User: The target is a Paracoccus type II toxin-antitoxin system mRNA interferase toxin of the RelE/StbE family.

Target sequence: MKTLLIAEPAGRDLEAIVDYIARENPAAAENVYRQIARTAAKLPEFPALGRPGRFSGTREMNVAGSPYLIVYEVNVEAVTILAVFHTSRNLAAALRDRMEGS

Starting minibinder: NPIPKKLFVVQAILSKPYDVEAFFDAADKGKEELQKKEGVQNVGAVMIGRLLKGHVLYDENVDAEEVKAGARQMVEDVIRLLQ

Folding the sequences together gives this model.
């Protein structure tokens, strides 16, 4: 079974999501966190569960029970979470800004 | 006037691998004592990579130092349960 890795930008994404929700409702923030974390934890065992992503070499997986999408890559030894985005965003634009450093 | 609330956050770095469901169980167990205290509104924990963040939301009129000590103990307990 592959190792699960979280890229630093994805960690910041998750932290920002949790902190934003927690301003109004810390319990809801924890619940959303758990939905995202549970989905990400499946990917080492089932790396093909998501769909081919918009950017070459990536895959995308919707988080059940919440409006979030996990962007990840699959390597021989690891699945790496690259980003966590709200599904209402323009995902292509958001990920491109991340990859191009703008 | 409603009692103002305060949020206190405790952070720690986990050095060892962990199972996500085991973390959820540890967080649920670790918060039991603090969550029962008078004036404590919500207690919980999240793990972002290796960063453990525990929180407590509490009424401003309680003994804040006792609540904060409880939150630090909760984070230590969660780490202990995962080892």
């Amino acid at each position: 079974m592959k190792t699960l890795l979280i890229a630093e930008p994805a960690g910041r994404d998750l932290e920002a999501i949790v902190d934003y929700i927690a301003r109004e409702n810390p319990a809801a923030a924890e619940n959303v966190y758990r939905q995202i974390a549970r989905t990400a934890a499946k990917l080492p065992e089932f790396p093909a569960l998501g769909r081919p992503g918009r950017f070459s070499g990536t895959r995308e997986m919707n988080v059940a029970g919440s409006p979030y999408l996990i962007v990840y890559e699959v390597n021989v030894e690891a699945v790496t979470i690259l980003a966590v985005f709200h599904t209402s965003r323009n995902l292509a634009a958001a990920l491109r800004d991340r990859m191009e450093g703008s | 006037n409603p009692i103002p609330k305060k949020l206190f956050v405790v952070q720690a770095i986990l050095s060892k691998p962990y199972d996500v469901e085991a973390f959820f169980d540890a967080a649920d167990k670790g918060k039991e004592e603090l969550q029962k205290k008078e004036g404590v509104q919500n207690v919980g924990a999240v793990m972002i990579g290796r960063l453990l963040k525990g929180h407590v939301l509490y009424d401003e009129n309680v003994d804040a130092e006792e609540v904060k000590a409880g939150a630090r103990q909760m984070v230590e307990d969660v780490i202990r349960l995962l080892q």

Model: All structures and binding changes here are computational predictions, not measurements.

User: The first round changes binder valine 46 to isoleucine. On strand 2, the valine rests against target Val18, Glu30 and Tyr33. Would the variant bind better or worse than its parent, the starting design?

Model: Worse, by prediction. Ile46 keeps only target Tyr33, and binder Ala45 loses its backbone hydrogen bond to target Glu30. The extra carbon probably crowds a snug site.

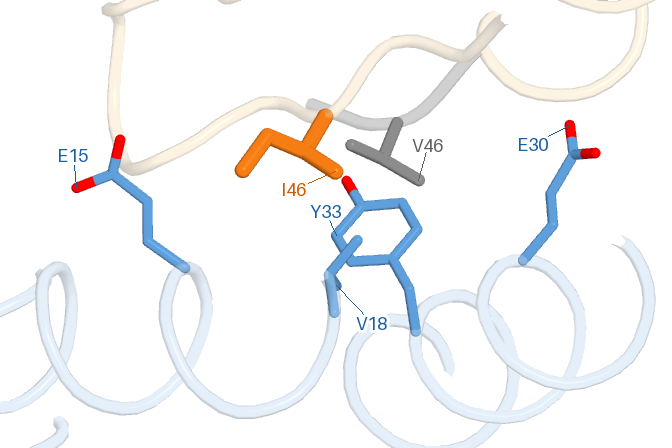
Valine 46 to isoleucine, with the old side chain gray, the new one orange, and target Glu15, Val18, Glu30 and Tyr33 blue. Each close-up shows one of several predicted models, with close polar atoms joined by dashes; the text follows the consensus of the predictions, so the two can differ.

User: Next are aspartate 28 to alanine in helix 1 and leucine 57 to phenylalanine on strand 3. The aspartate forms a salt bridge with target Arg34, and the leucine grazes target Pro26. Gain, loss, or wash?

Model: A large predicted loss. Phe57 lies against target Pro26, but Ala28 has no lasting contact. Removing the salt bridge may be costly, though the substitutions cannot be judged separately.

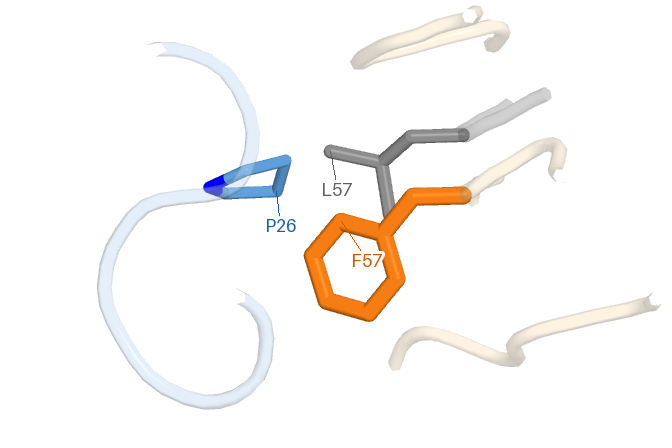
Leucine 57 to phenylalanine, beside target Pro26.

User: What about phenylalanine 24 to isoleucine? This helix 1 ring touches target Tyr33, Arg34, Ala37 and Arg38. Is the variant worth pursuing?

Model: Yes, it is predicted to bind better and becomes the parent. Ile24 touches only target Arg34 and Arg38, while binder Leu7 and Glu21 gain packing against target Pro26 and Arg38, respectively. A smaller side chain may let the binder settle closer.

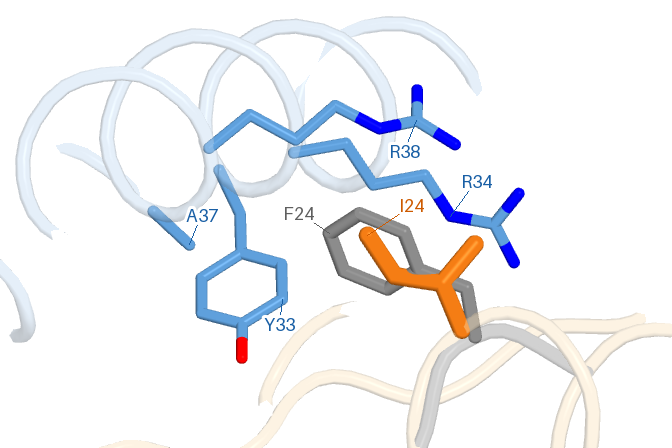
Phenylalanine 24 to isoleucine, with target Tyr33, Arg34, Ala37 and Arg38.

User: Now lysine 31 to methionine joins valine 46 to isoleucine. The helix 1 lysine pairs with target Glu30 near target Arg34; the valine touches target Val18, Glu30 and Tyr33. True or false: binding changes very little.

Model: False; predicted binding deteriorates sharply, and the binder has no reliable placement. Ile46 is already unfavorable alone, and losing the lysine's salt bridge plausibly adds to the harm.

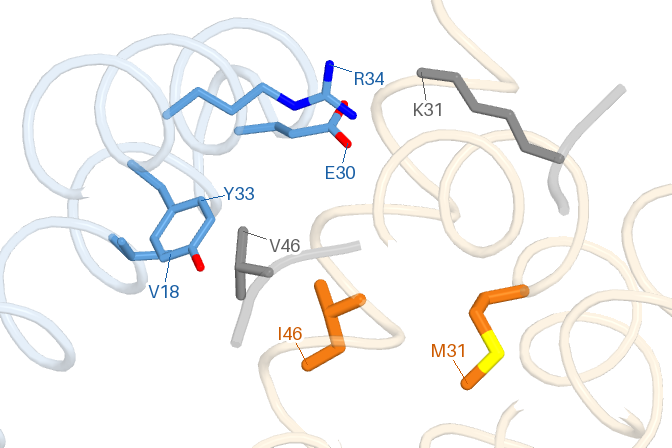
Valine 46 to isoleucine and lysine 31 to methionine, overlaid on the parent's pose near target Val18, Glu30, Tyr33 and Arg34.

User: Take valine 46 to alanine, starting from those same valine contacts. Is this variant worse than the parent?

Model: Yes, it is predicted to be far worse. Ala46 reaches target Tyr33 but not Val18 or Glu30. Since both larger and smaller side chains lose ground, the site seems to suit valine's size.

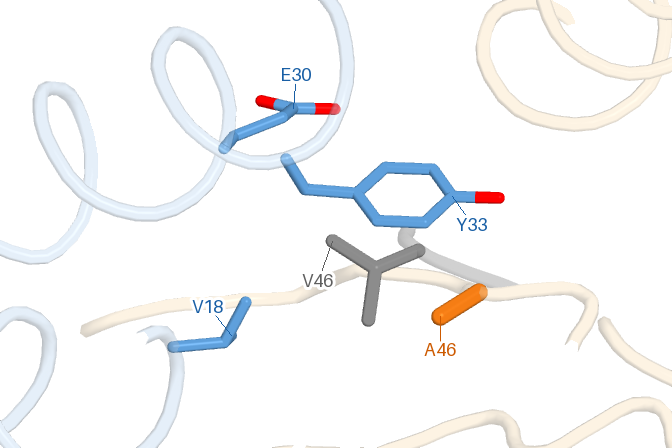
Valine 46 to alanine, with target Val18, Glu30 and Tyr33.

User: On strand 3 come glycine 54 to alanine and histidine 55 to phenylalanine. The glycine has no persistent contact, and the histidine leans on target Pro26. Does the pair impair binding?

Model: No, it improves predicted binding, and both substitutions join Ile24 in the parent. Phe55 covers target Val18, Ala22 and Pro26, and binder Asn42 gains a hydrogen bond to target Asn25. A nonpolar ring probably suits this hydrophobic patch. Ala54 stays off the target but could help by stiffening the strand, so neither earns sole credit.

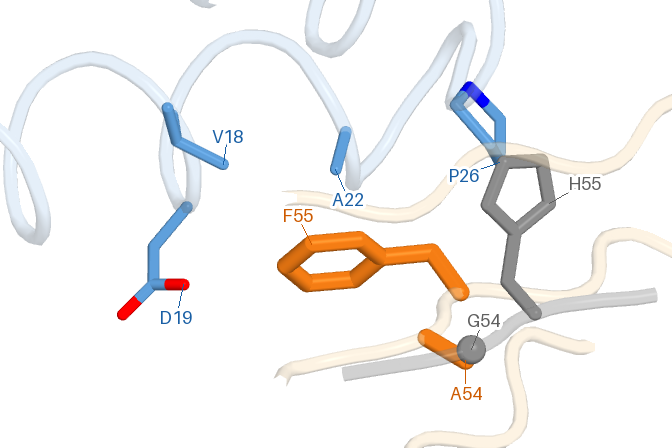
Histidine 55 to phenylalanine and glycine 54 to alanine, with target Val18, Asp19, Ala22 and Pro26.

User: Consider isoleucine 24 to valine with phenylalanine 55 to tyrosine. The isoleucine meets target Arg34 and Arg38, and the ring covers that hydrophobic patch. Would binding be better or worse?

Model: Neither; the prediction is about the same, so the parent stays. Tyr55 keeps the patch and adds a hydrogen bond to target Asp19, while Val24 loses target Arg38. The effects may cancel, or both may be small.

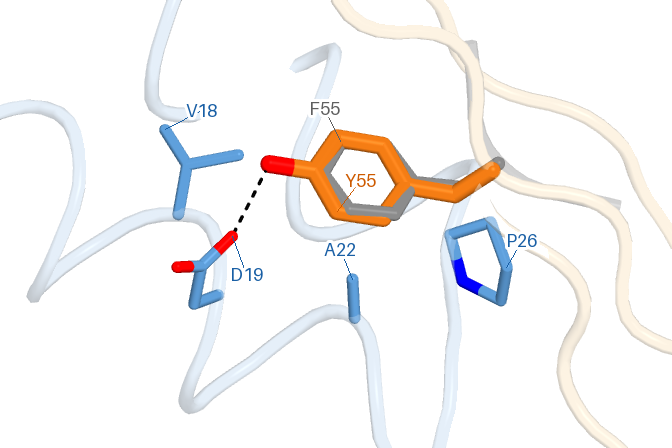
Phenylalanine 55 to tyrosine, with target Val18, Asp19, Ala22 and Pro26.

User: This round has aspartate 28 to glutamate and lysine 53 to methionine. The aspartate pairs with target Arg34, and the strand 3 lysine with target Glu15 and Asp19. Gain, loss, or wash?

Model: A large computed loss, with the binder shifting position. Glu28 holds no stable contact, and Met53 lies against target Leu14, Glu15 and Tyr33. Salt bridges vanish at both positions and between binder Glu21 and target Arg38, suggesting that charge pairing helps align the binder.

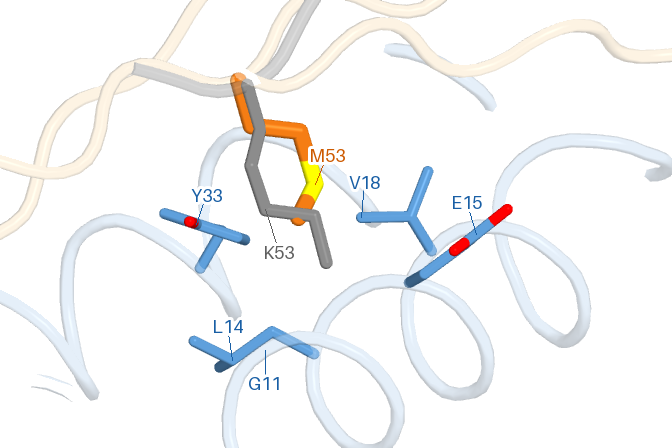
Lysine 53 to methionine, with the parent overlaid on the new pose near target Leu14, Glu15 and Tyr33.

User: Next are leucine 7 to isoleucine on strand 1 and glycine 44 to tyrosine on strand 2. The leucine brushes target Ala22, Arg23 and Pro26; the glycine skims target Pro26 and Glu30. Is this worth pursuing?

Model: No, it is expected to bind far worse. Ile7 has no consistent contact, while Tyr44 meets target Pro26, Ala27 and Glu30. Binder Asn42 loses its hydrogen bonds to target Asn25 and Ala27, so the bulky ring may be displacing it.

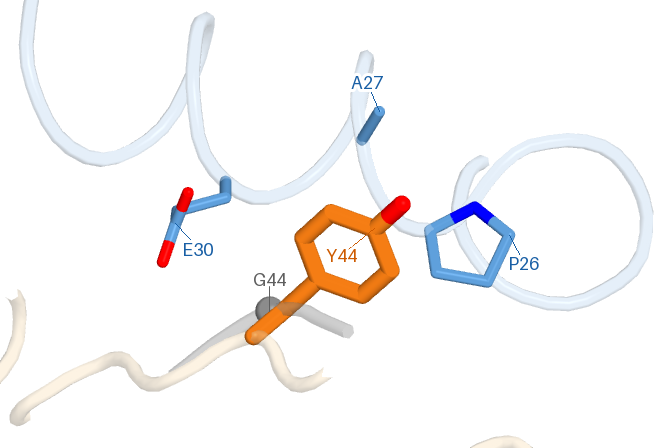
Glycine 44 to tyrosine, with target Pro26, Ala27 and Glu30.

User: Now take leucine 7 to phenylalanine and methionine 47 to serine. The leucine has those same glancing contacts, and the strand 2 methionine makes a backbone hydrogen bond to target Tyr33. True or false: binding changes very little.

Model: True, as modelled, and neither is kept. Phe7 rests on target Ala22 and Arg23 without evident benefit. Ser47 retains the hydrogen bond, presumably because it does not require methionine's side chain.

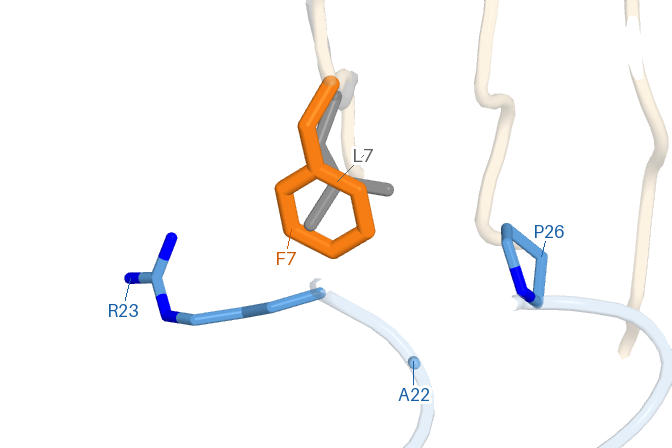
Leucine 7 to phenylalanine, with target Ala22, Arg23 and Pro26.

User: What of asparagine 42 to aspartate with lysine 53 to arginine? The strand 2 asparagine touches target Pro26 and Ala27 and hydrogen bonds to target Asn25 and the Ala27 backbone. The lysine bridges target Glu15 and Asp19. Is the variant worse?

Model: No, it is predicted to be equivalent, and the parent stays. Asp42 loses the bond to target Asn25 but keeps its other contacts. Arg53 preserves the salt bridges, suggesting that either positive side chain serves.

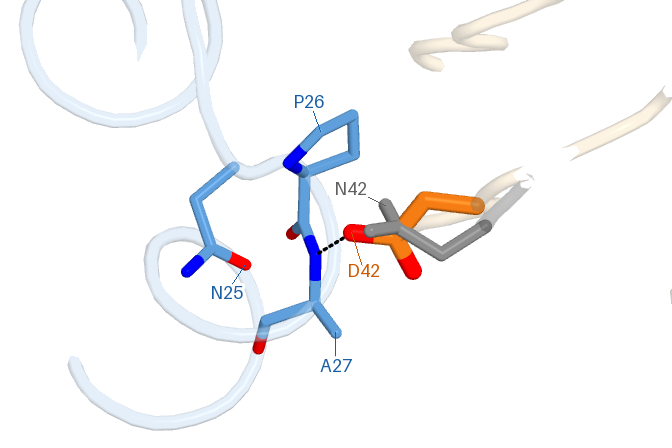
Asparagine 42 to aspartate, with target Asn25, Pro26 and Ala27.

User: Then comes leucine 7 to glutamine, where the leucine lightly touches target Ala22, Arg23 and Pro26. Does this impair binding?

Model: No; predicted binding is left intact, and the parent is unchanged. Gln7 hydrogen bonds to the backbone of target Ala22. At the interface's edge, that may merely replace a bond to water.

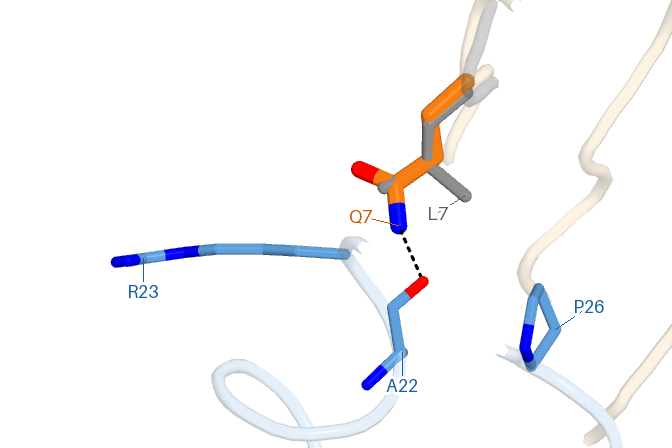
Leucine 7 to glutamine, with target Ala22, Arg23 and Pro26.

User: Consider phenylalanine 23 to tyrosine in helix 1 and isoleucine 48 to threonine on strand 2. The ring contacts target Tyr33, and the isoleucine covers target Gly11, Leu14 and Glu15. Better or worse than the parent?

Model: Worse, by prediction. Tyr23 still meets target Tyr33, but Thr48 loses target Gly11. Smaller, polar threonine probably covers this surface less well, although the tyrosine may share the blame.

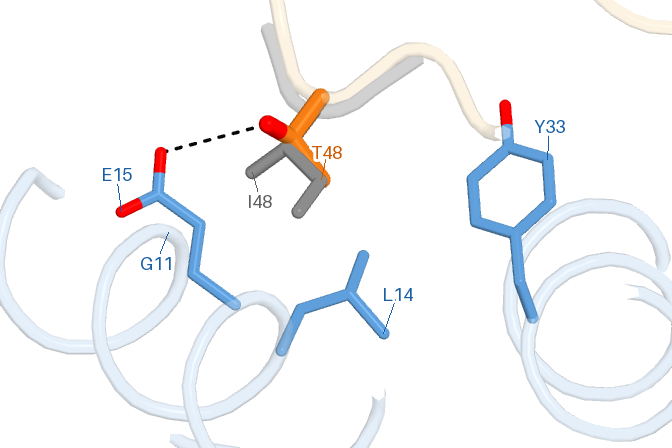
Isoleucine 48 to threonine, with target Gly11, Leu14, Glu15 and Tyr33.

User: This round pairs lysine 31 to glutamate with asparagine 42 to aspartate. The lysine bridges to target Glu30, and the asparagine engages target Asn25, Pro26 and Ala27. Gain, loss, or wash?

Model: A large predicted loss, with no dependable bound arrangement. Asp42 is tolerated alongside binder Arg53, so suspicion falls on Glu31, which would face the like charge of target Glu30.

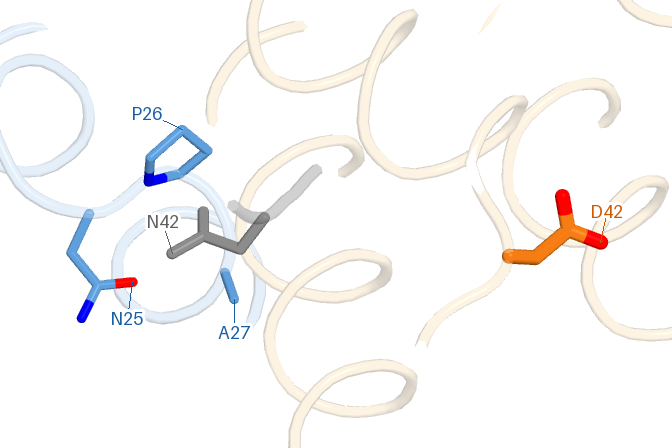
Asparagine 42 to aspartate, overlaid on the parent's pose near target Asn25, Pro26 and Ala27.

User: How about lysine 31 to phenylalanine with valine 43 to alanine? The lysine has that same salt bridge, and the strand 2 valine grazes target Pro26, Ala27 and Glu30. Is this worth pursuing?

Model: No, computed binding is far worse, and the contacts are too uncertain to read. Every replacement of binder Lys31 so far fares badly, which points to its positive charge, though none comes alone.

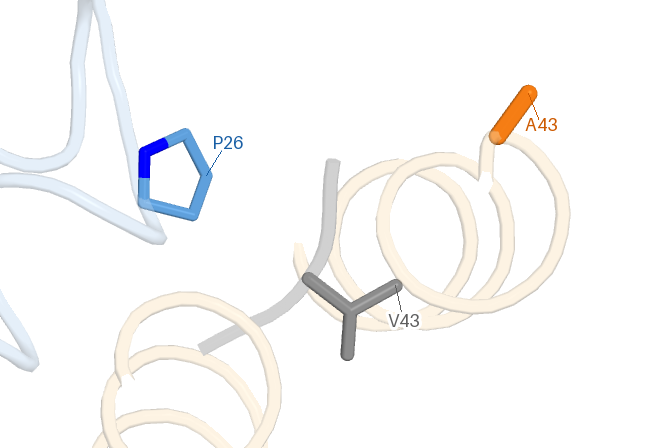
Valine 43 to alanine, overlaid on the parent's pose near target Pro26.

User: Next are methionine 47 to isoleucine and glycine 49 to phenylalanine. The methionine has its backbone bond to target Tyr33, and the glycine, in a loop, brushes target Ile6. True or false: binding changes very little.

Model: False; modelled binding deteriorates greatly, and no trustworthy complex emerges to explain why. The loop may need glycine's small size or flexibility, but branched Ile47 could also interfere.

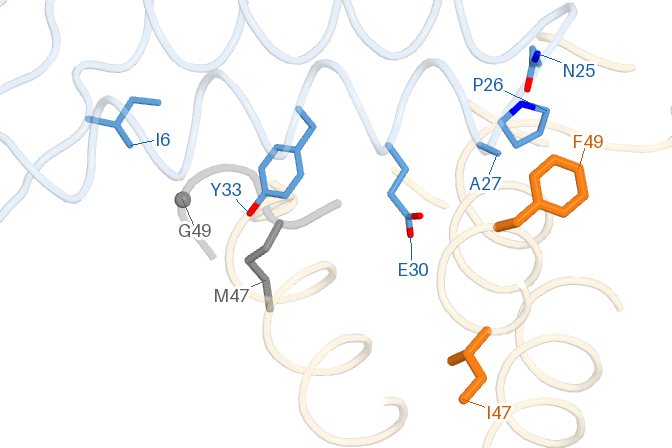
Methionine 47 to isoleucine and glycine 49 to phenylalanine, overlaid on the parent's pose with target Ile6, Glu30 and Tyr33.

User: Now isoleucine 24 to phenylalanine restores the starting residue. The isoleucine rests against target Arg34 and Arg38. Is this variant worse than the parent?

Model: No, it is predicted to be equivalent, so Ile24 stays. Phe24 adds target Tyr33 and Ala37 and a backbone hydrogen bond to target Arg34. Isoleucine's earlier advantage is not evident with binder Ala54 and Phe55 present, and the contacts do not explain this.

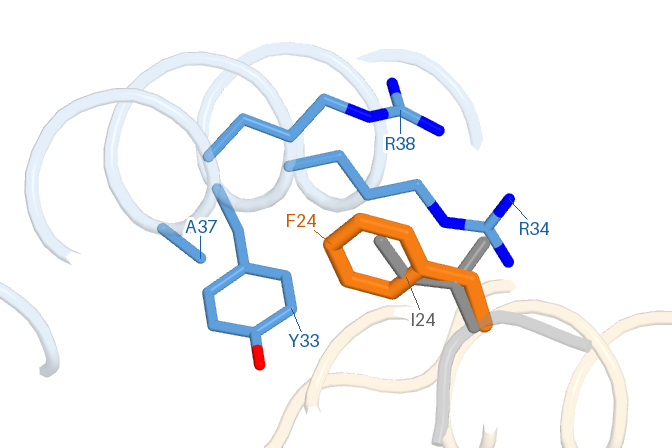
Isoleucine 24 to phenylalanine, with target Tyr33, Arg34, Ala37 and Arg38.

User: Take lysine 53 to glutamate with phenylalanine 55 to isoleucine. The lysine pairs with target Glu15 and Asp19; the ring covers target Val18, Ala22 and Pro26. Does this impair binding?

Model: Yes, predicted binding is severely impaired, leaving the binder's position uncertain. Glu53 probably repels the target's acidic residues, and losing the ring may add to the cost.

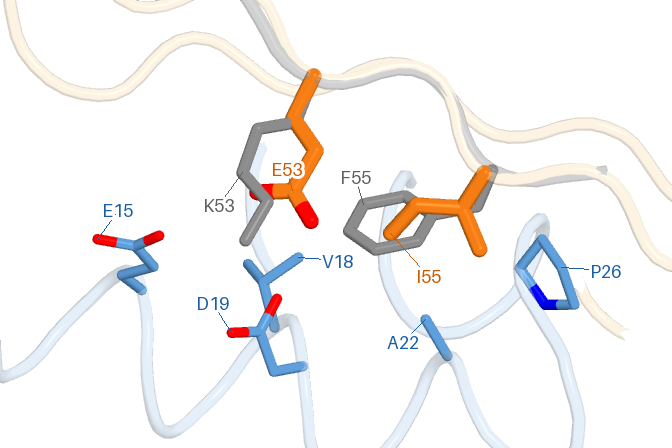
Phenylalanine 55 to isoleucine and lysine 53 to glutamate, overlaid on the parent's pose near target Glu15, Val18, Asp19, Ala22 and Pro26.

User: Consider alanine 27 to isoleucine with asparagine 42 to leucine. The binder's helix 1 alanine just reaches target Arg34, and the asparagine hydrogen bonds to target Asn25 and Ala27. Would binding be better or worse?

Model: Far worse, by prediction, with no well-defined bound position. Leucine's side chain cannot make those hydrogen bonds, and isoleucine may crowd the interface; either could be responsible.

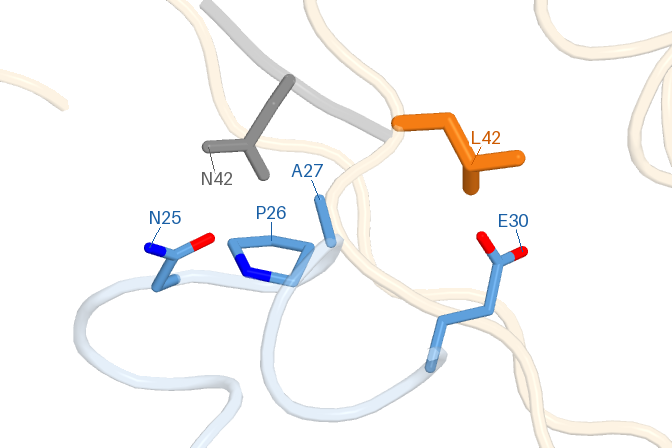
Asparagine 42 to leucine, overlaid on the parent's pose near target Asn25, Pro26, Ala27 and Glu30.

User: Which design comes out best overall?

Model: The one carrying phenylalanine 24 to isoleucine, glycine 54 to alanine and histidine 55 to phenylalanine. It is predicted to bind far better than the start, with a confidently modelled interface.

Final design: NPIPKKLFVVQAILSKPYDVEAFIDAADKGKEELQKKEGVQNVGAVMIGRLLKAFVLYDENVDAEEVKAGARQMVEDVIRLLQ

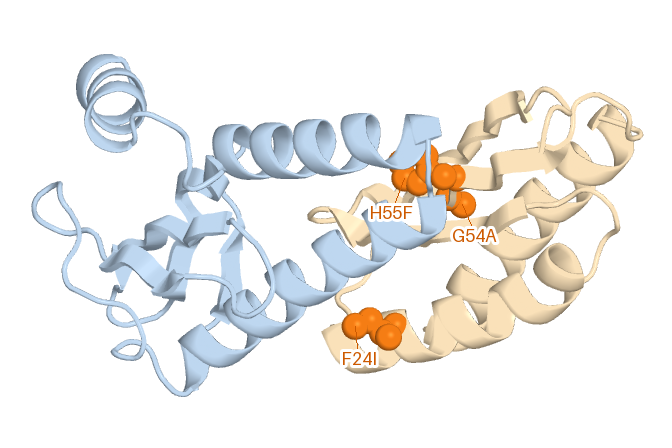
The whole final complex, with the target pale blue, the binder pale orange and side chains that differ from the start as orange spheres.

User: What does this target want from a binder?

Model: The predictions favor closely fitted nonpolar side chains against the target's helices. The clearest case is binder Val46, against target Val18 and Tyr33. They also favor an aromatic ring at binder position 55 over target Val18, Ala22 and Pro26, and probably binder Ile48 beside target Leu14. Binder position 24 accepts several hydrophobic residues, and position 7 tolerates polar or aromatic ones.

Around this packing, the predictions favor complementary charges: binder Lys31 for target Glu30, lysine or arginine at binder position 53 for target Glu15 and Asp19, and binder Asp28 and Glu21 for target Arg34 and Arg38, respectively. Binder position 42 appears to need a small hydrogen-bonding side chain. These preferences are inferred from contacts and paired substitutions, so they are less certain.

The predictions argue against resizing binder Val46, removing or reversing those positive charges, and probably placing large rings at binder Gly44 or Gly49. Extra contacts alone do not ensure better predicted binding.